# Fitting an antibody Fv to a GFA family protein

A phenylalanine in a surface loop, with a second one and a glutamate close by, marks this site on a GFA family protein from Betaproteobacteria. Every structure and binding outcome here comes from computation, not experiment.

Target: MIRGSCLCGQVRYEITGPLRGALNCHCSMCRKAHGAAFRSRASVKASDFRWTQGAELVTFYESSPGNHRGFCRVCGSPLLSRFDFEPSFYGLPLGALDDDPGIKPKRHVFVA

Starting Fv: VH: QVQLQHSGGGLEQPGGSLRISCAASGFTFDKYTMSWVRQAPGKGLQWVSTIKISSGKTHYADSVRGRFTVSRDTSKNMVYLQMNSLRVEDTALYYCVKSYEGESFWGQGTLVTVSS VL: DIQMTQSPATLSVSPGETVTLSCRASQSVDIGYAWYRHKAGQAPMILVSGLDPDGSGAPARFSGSGYGTEFTLTITSLQSEDFAVYYCLQYRSFPFTFGQGTKVEVK

Computed backbone of the complex, before any changes:
């Protein structure tokens, strides 16, 4: 089980299954959404994810058609992405994890 | 265990009609998509149509839009492809494909032959 | 429509070799891609996807990489069943489109 949270601690979640597809994304949207040189992310099945606290504080922004980026509206921490083309998976920024996910992204993908 | 059983198929003339079907078992029928993918002799794979089982929403390749209709019967766990106004280029092995949670399961296919 | 272009068209190799197959999309498909192996006389089999690039349901010798427009499939230590045709697919947007295929054949 892996836990995650926002900076202010009001939004929390749990992951009960494996993380997959870890990578570092340098696209401009990832850089701007995270205020960073790249986004470290992995995928998780939606059925393995649950909010444990503060789900009502999460706001989603559609950064491109069908790609929804969720963040804590109180502290601004990015928390997950949802995909209209694949709603059974979420994208998770690794920086929000409170436990070691047991994987490290080794690949970098370019920005467009 | 996921199983996809094909039925239907066969020989038809240009301008004719044929209905092929796919029976699904071993999973919850209502939370996935079913697609039809075909392979003409000596050619690669070509997507034909998709139906989202929960909503019934459909999508079609341009080459079949208006001629083919994909449908489902959730009480029987069946997906159908009604093929009207058949053309010789519709000759292919037709696979039904279940997609859910990043997984893809394929039936063994049903041959449809369109010739004079 | 999003065009998927595979390279090479044909690859002649010996068993036990490591190979990398390539696929390019004409526009970004984000993580919405997959790789399939199609052996003659059998249904295609999914190997890896952008959401599951280690292919949890496929042999460990298959791994995928890529995001956006460029994707690869790496096969380590080719086995006899790996001499087949490989397809990439984008499913980010309708219409879904396959690449034209890469045939992997014995040298």
């Amino acid at each position: 089980m892996i836990r995650g949270s926002c900076l202010c601690g009001q939004v929390r979640y749990e992951i009960t299954g494996p993380l997959r597809g870890a990578l570092n994304c340098h696209c401009s949207m990832c850089r701007k959404a995270h205020g960073a040189a790249f986004r470290s992310r992995a995928s998780v099945k939606a059925s393995d994810f649950r909010w444990t606290q503060g789900a009502e504080l999460v706001t989603f922004y559609e950064s491109s058609p069908g790609n929804h980026r969720g963040f804590c509206r109180v502290c601004g921490s990015p928390l997950l992405s949802r995909f209209d083309f694949e709603p059974s998976f979420y994208g998770l920024p690794l920086g929000a994890l409170d436990d070691d996910p047991g994987i490290k992204p080794k690949r970098h993908v370019f920005v467009a | 265990q996921v199983q996809l059983q094909h039925s239907g198929g066969g020989l038809e003339q240009p301008g004719g009609s044929l209905r092929i079907s796919c029976a699904a078992s071993g999973f919850t029928f209502d939370k996935y998509t079913m697609s039809w993918v075909r392979q003409a002799p000596g050619k690669g794979l070509q997507w034909v149509s998709t139906i989202k089982i929960s909503s019934g929403k459909t999508h079609y390749a341009d080459s079949v839009r208006g001629r083919f209709t994909v449908s489902r019967d959730t009480s029987k766990n069946m997906v159908y492809l009604q093929m009207n106004s058949l053309r010789v280029e519709d000759t292919a092995l037709y696979y039904c494909v279940k997609s859910y949670e990043g997984e893809s399961f394929w039936g063994q296919g049903t041959l449809v032959t369109v010739s004079s | 429509d999003i065009q998927m272009t595979q390279s090479p068209a044909t690859l002649s190799v010996s068993p036990g070799e490591t190979v990398t197959l390539s696929c390019r999309a004409s526009q970004s498909v984000d993580i919405g891609y997959a790789w399939y192996r199609h052996k003659a006389g059998q249904a295609p089999m999914i190997l890896v996807s952008g959401l599951d690039p280690d292919g949890s349901g496929a042999p460990a010798r298959f791994s995928g990489s890529g995001y956006g427009t460029e994707f690869t499939l790496t096969i380590t230590s080719l086995q006899s069943e790996d001499f087949a045709v490989y397809y990439c697919l984008q499913y980010r947007s309708f219409p879904f489109t396959f690449g034209q295929g890469t045939k992997v054949e014995v040298k």

Residues marked VH or VL belong to the binder, and unmarked ones to the target. Numbering is sequential along each chain.

## Variant 1

Problem: VL G32, in CDR-L1, grazes F85. Relative to the starting design, is VL G32N predicted to bind more tightly or more loosely?

Solution: Far more loosely. No reliable pose emerges, so any explanation is tentative, but this position may lack room for a side chain.

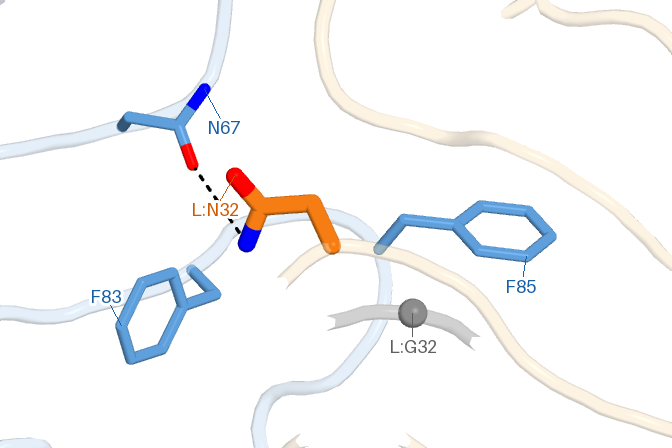
VL G32N near N67, F83 and F85, with the old side chain gray, the new one orange and target residues blue. The close-ups each come from a single predicted structure, whose polar contacts are dashed; a bond that most other predictions lack is treated as absent in the text.

## Variant 2

Problem: VL R92, in CDR-L3, hydrogen-bonds to the P65 backbone and rests against F85. Does VL R92S make the modelled association less stable?

Solution: No, predicted stability is about the same. Serine keeps only the F85 contact. The pose shifts, and new contacts, including a VL D54 salt bridge to R107, may offset those VH E101 loses.

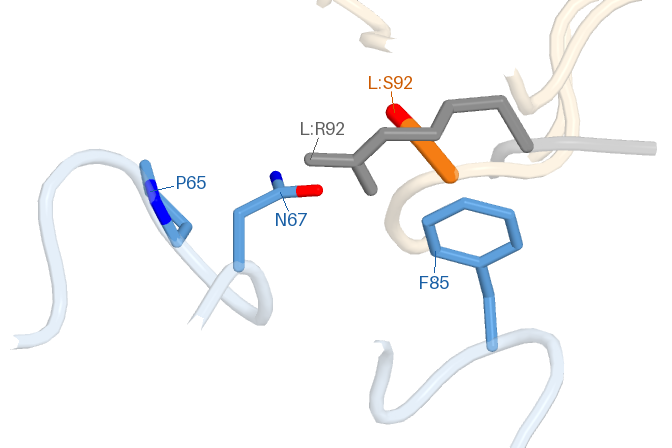
VL R92S beside P65, N67 and F85.

## Variant 3

Problem: VL D30, in CDR-L1, hydrogen-bonds to N67. How does VL D30P affect the computed favourability of binding?

Solution: It goes down. Proline makes no lasting contact, and the lost hydrogen bond probably matters, although VL R92 gains one to S64.

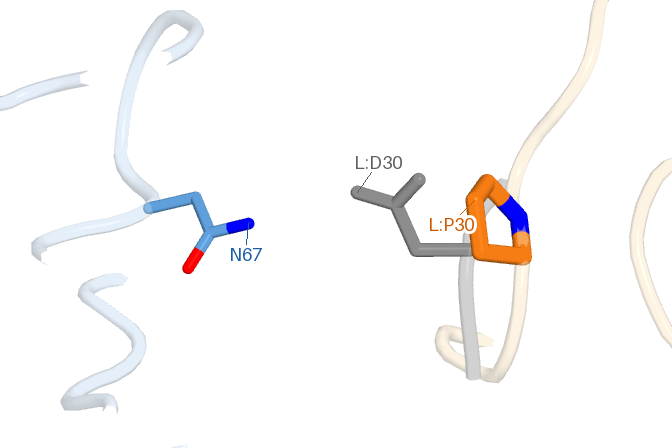
VL D30P beside N67.

## Variant 4

Problem: VH G102, in CDR-H3, skims E86, S88 and F89. VL D52, in CDR-L2, lies against R20, and VL R92 contacts P65 and F85. Is VH G102Q/VL D52Y/VL R92K a tighter or looser predicted binder?

Solution: Looser. With no dependable pose and three simultaneous mutations, the cause cannot be assigned.

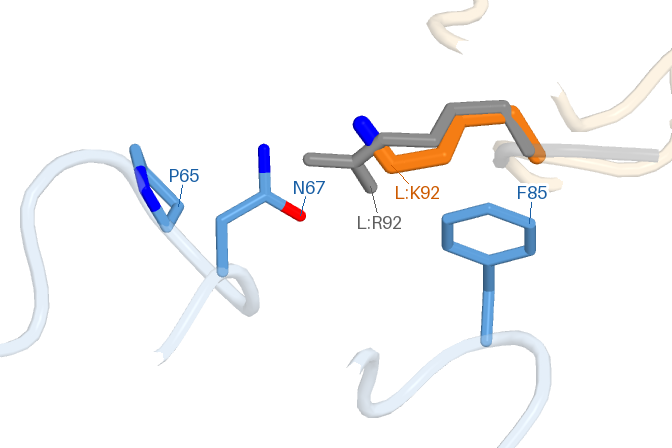
VL R92K, overlaid on the earlier pose, with P65, N67 and F85.

## Variant 5

Problem: VL L51, in CDR-L2, sits against E86 and F89. Does VL L51F make the modelled association less stable?

Solution: No, it is predicted to become far more stable. Phenylalanine keeps both contacts, adds S43, F83 and F85, and forms a backbone hydrogen bond with S43. Its flat ring probably fills an aromatic pocket that leucine only partly occupies. This variant becomes the running best.

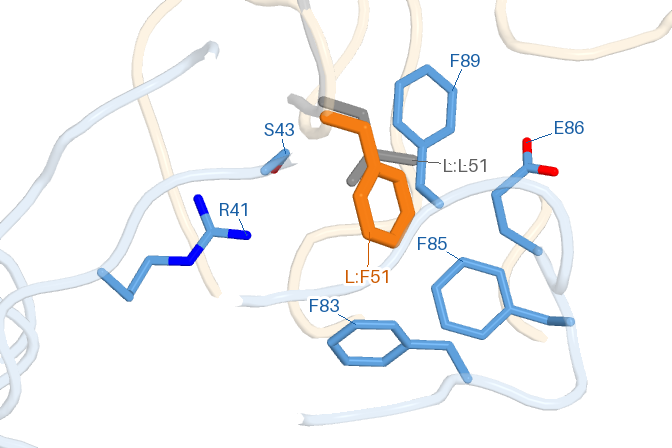
VL L51F among R41, S43, F83, F85, E86 and F89.

## Variant 6

Problem: VL R92 still contacts the P65 backbone and F85. How does VL R92V affect the computed favourability of binding?

Solution: It is essentially unaffected. Valine, like serine, keeps the F85 contact, suggesting that the hydrogen bond to P65 is dispensable.

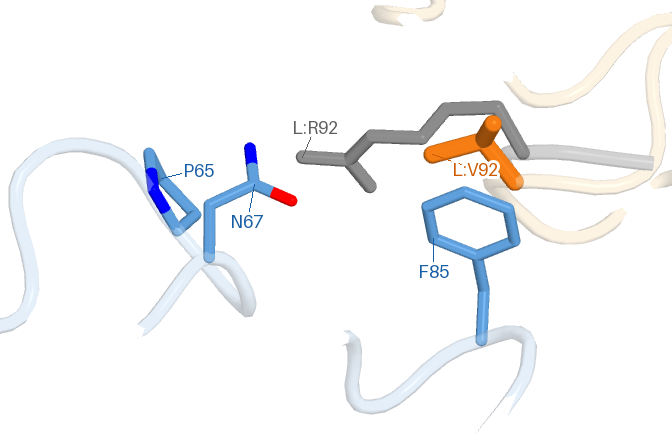
VL R92V beside P65, N67 and F85.

## Variant 7

Problem: VH G102 brushes S88 and F89, VL G32 brushes F85, and VL R92 contacts P65 and F85. Is VH G102Y/VL G32R/VL R92Y predicted to bind more tightly or more loosely than the running best?

Solution: Far more loosely. VH Y102 meets R20 and F89, VL R32 meets F83, and VL Y92 only grazes its neighbours. The pose shifts, parting VH E101 from K45 and S47. Bulk replacing two glycines may force that move.

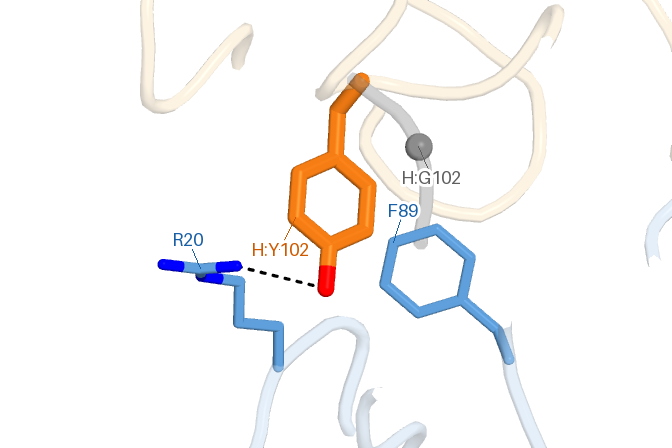
VH G102Y near R20 and F89, with the old binder overlaid on the new pose.

## Variant 8

Problem: VH G102 skims S88 and F89, VL F51 fills the aromatic pocket, and VL P53 lies against G21. Does VH G102W/VL F51V/VL P53L make the modelled association less stable?

Solution: Yes, predicted stability falls sharply. In a shifted pose, VH W102 meets K45 and F89, VL L53 meets L23, and framework VL S65 loses its hydrogen bond to R107. VL V51 keeps the S43 backbone bond but packs against F89 alone, a likely contributor.

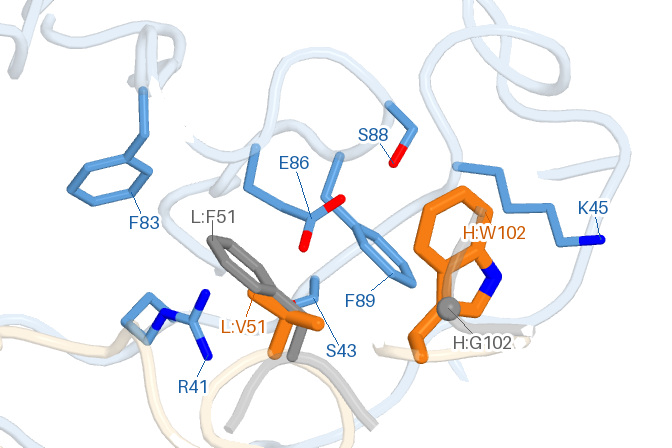
VL F51V and VH G102W with R41, S43, K45, F83, E86, S88 and F89.

## Variant 9

Problem: VH Y100, in CDR-H3, has no stable contact, VH G102 skims S88 and F89, and VL R92 contacts P65 and F85. How does VH Y100V/VH G102D/VL R92I affect the computed favourability of binding?

Solution: It goes down. VH V100 stays uninvolved and VL I92 keeps F85. VH D102 forms a salt bridge with K45, but VH E101 loses K45 and S47. Both acidic residues now lie near E86, so repulsion may outweigh the new bridge.

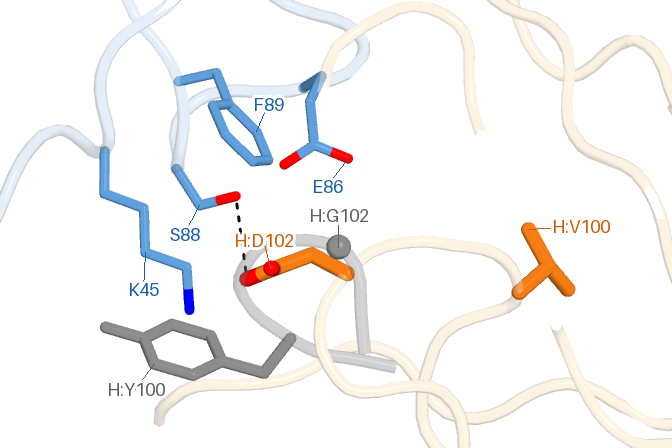
VH G102D and VH Y100V with K45, E86, S88 and F89.

## Variant 10

Problem: VL I31, in CDR-L1, lightly touches R41 and F85. Is VL I31L a tighter or looser predicted binder than the running best?

Solution: Tighter, and it becomes the running best. Leucine grazes the same residues plus S43, while VL Y91 gains a hydrogen bond to E86. Moving the side-chain branch away from the backbone may let neighbours settle better.

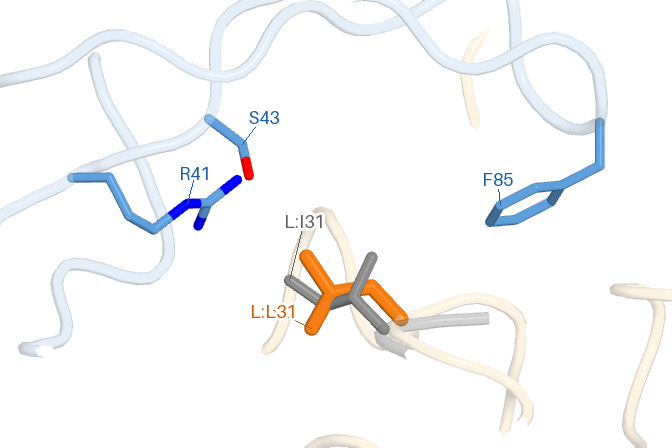
VL I31L beside R41, S43 and F85.

## Variant 11

Problem: VH K52 in CDR-H2, VH Y100 and VL D54 in CDR-L2 all lack persistent target contacts. Does VH K52Y/VH Y100G/VL D54E make the modelled association less stable?

Solution: No, predicted stability rises, and all three mutations join the running best. VH Y52 remains uninvolved and VH G100 brushes S88. VL E54 lies against R20 and hydrogen-bonds to the G21 backbone. Glutamate's extra reach plausibly helps, though its effect is not isolated.

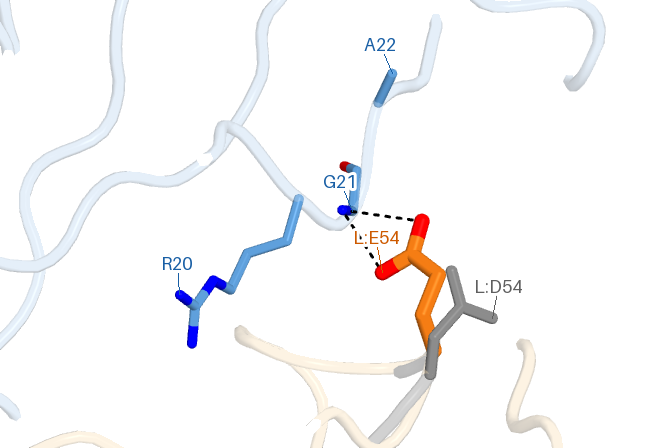
VL D54E beside R20, G21 and A22.

## Variant 12

Problem: VH E101, in CDR-H3, rests against K45 and S88 and hydrogen-bonds to S47 and S88. VL G32 grazes F85, and VL F51 fills the pocket. How does VH E101L/VL G32S/VL F51V affect the computed favourability of binding?

Solution: It drops steeply. The pose shifts, VH L101 bonds backbone to backbone with F85, and VL S32 grazes N67. VL V51 no longer packs against S43 or F85, and CDR-L2 loses contacts with R20. Any of the three mutations could contribute.

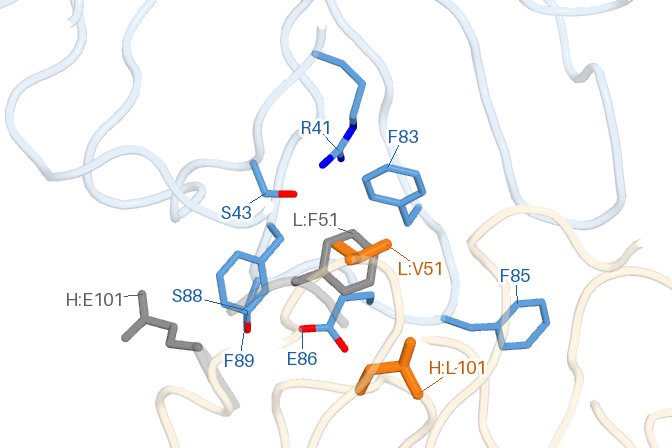
VL F51V and VH E101L with R41, S43, F83, F85, E86, S88 and F89.

## Variant 13

Problem: VL E54 contacts R20 and the G21 backbone. Is VL E54W predicted to bind more tightly or more loosely than the running best?

Solution: More loosely. Tryptophan finds no lasting contact, and VL F51 loses its backbone bond to S43. This polar edge seems to suit a long, flexible acid better than a bulky ring.

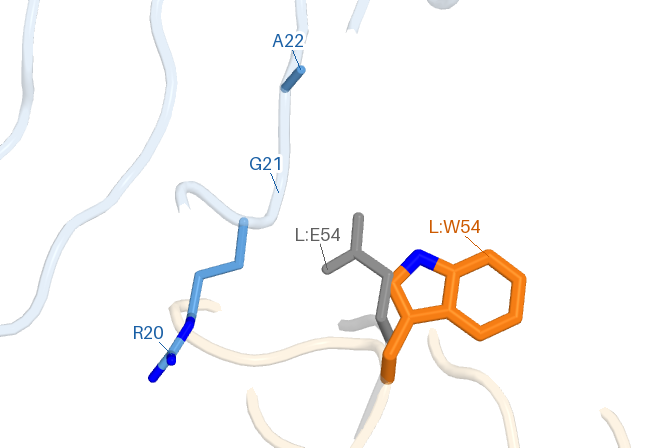
VL E54W beside R20, G21 and A22.

## Variant 14

Problem: VL F51 contacts S43, F83, F85, E86 and F89. Does VL F51W make the modelled association less stable?

Solution: Yes, it is predicted to be far less stable. Tryptophan keeps everything except the packing against S43, and VL S56 gains a hydrogen bond to R20. The contacts do not explain so large a drop, though the bigger ring may fit poorly.

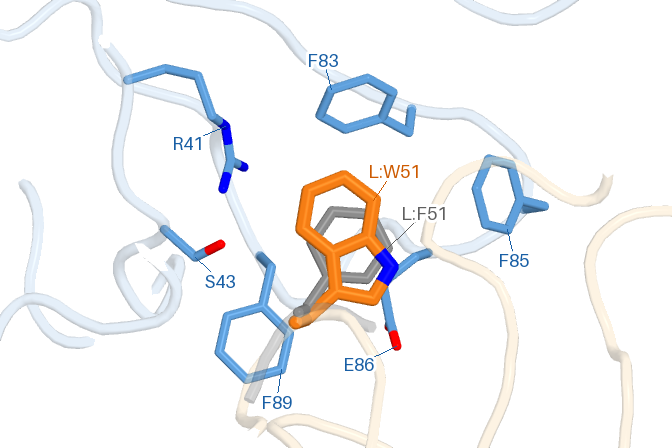
VL F51W among R41, S43, F83, F85, E86 and F89.

## Variant 15

Problem: VL F51 occupies the pocket and bonds to S43 through the backbone. How does VL F51S affect the computed favourability of binding?

Solution: It falls sharply. Serine touches only F89, and VH E101 loses K45 and S47. A small polar side chain probably leaves the pocket underfilled.

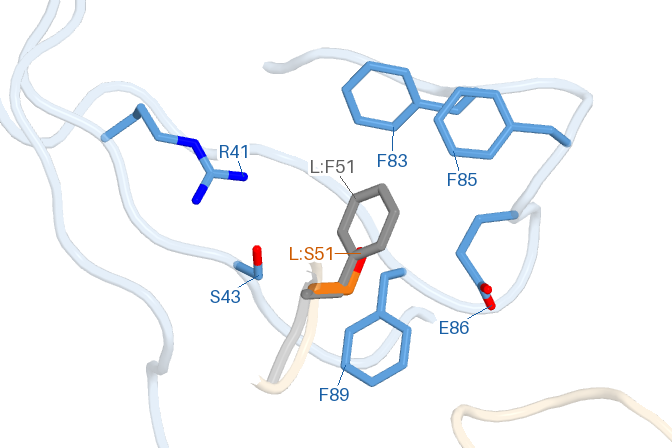
VL F51S among R41, S43, F83, F85, E86 and F89.

## Variant 16

Problem: VH D30, in CDR-H1, has no stable target contact. Is VH D30S a tighter or looser predicted binder than the running best?

Solution: Neither, as predicted affinity is about the same. Serine also makes no lasting contact, which probably explains the indifference. The mutation is not kept.

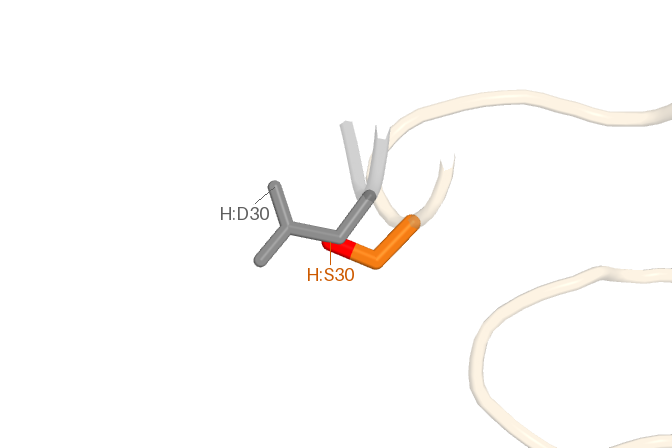
VH D30S, with no target residue near enough to draw.

## What the predictions favour

The best design is variant 11, carrying VH K52Y/VH Y100G/VL I31L/VL L51F/VL D54E. It has a confidently modelled interface and is predicted to bind far better than the start.

Final Fv: VH: QVQLQHSGGGLEQPGGSLRISCAASGFTFDKYTMSWVRQAPGKGLQWVSTIYISSGKTHYADSVRGRFTVSRDTSKNMVYLQMNSLRVEDTALYYCVKSGEGESFWGQGTLVTVSS VL: DIQMTQSPATLSVSPGETVTLSCRASQSVDLGYAWYRHKAGQAPMILVSGFDPEGSGAPARFSGSGYGTEFTLTITSLQSEDFAVYYCLQYRSFPFTFGQGTKVEVK

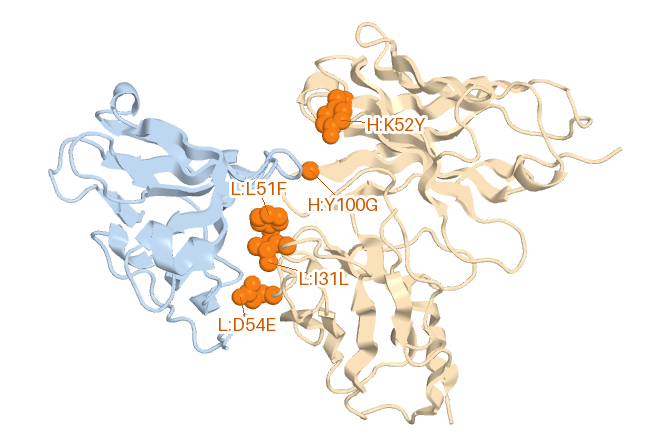
The final complex, with the target pale blue, the binder pale orange and mutated side chains as orange spheres.

Above all, the predictions favour phenylalanine at VL 51, among S43, F83, F85, E86 and F89. Leucine, tryptophan and serine all fare far worse there. Nearby, they favour leucine at VL 31, with VL Y91 hydrogen-bonding to E86.

Acidic side chains serve the rim. VL D30 bonds to N67, VL D52 forms a salt bridge with R20, VL E54 reaches R20 and G21, and VH E101 engages K45, S47 and S88. VL 92 tolerates serine or valine in place of arginine.

The predictions argue against proline at VL 30, tryptophan at VL 54 and replacing VL G32. They also caution against bulk at VH 102 or added negative charge near E86, although that evidence comes only from combined mutations.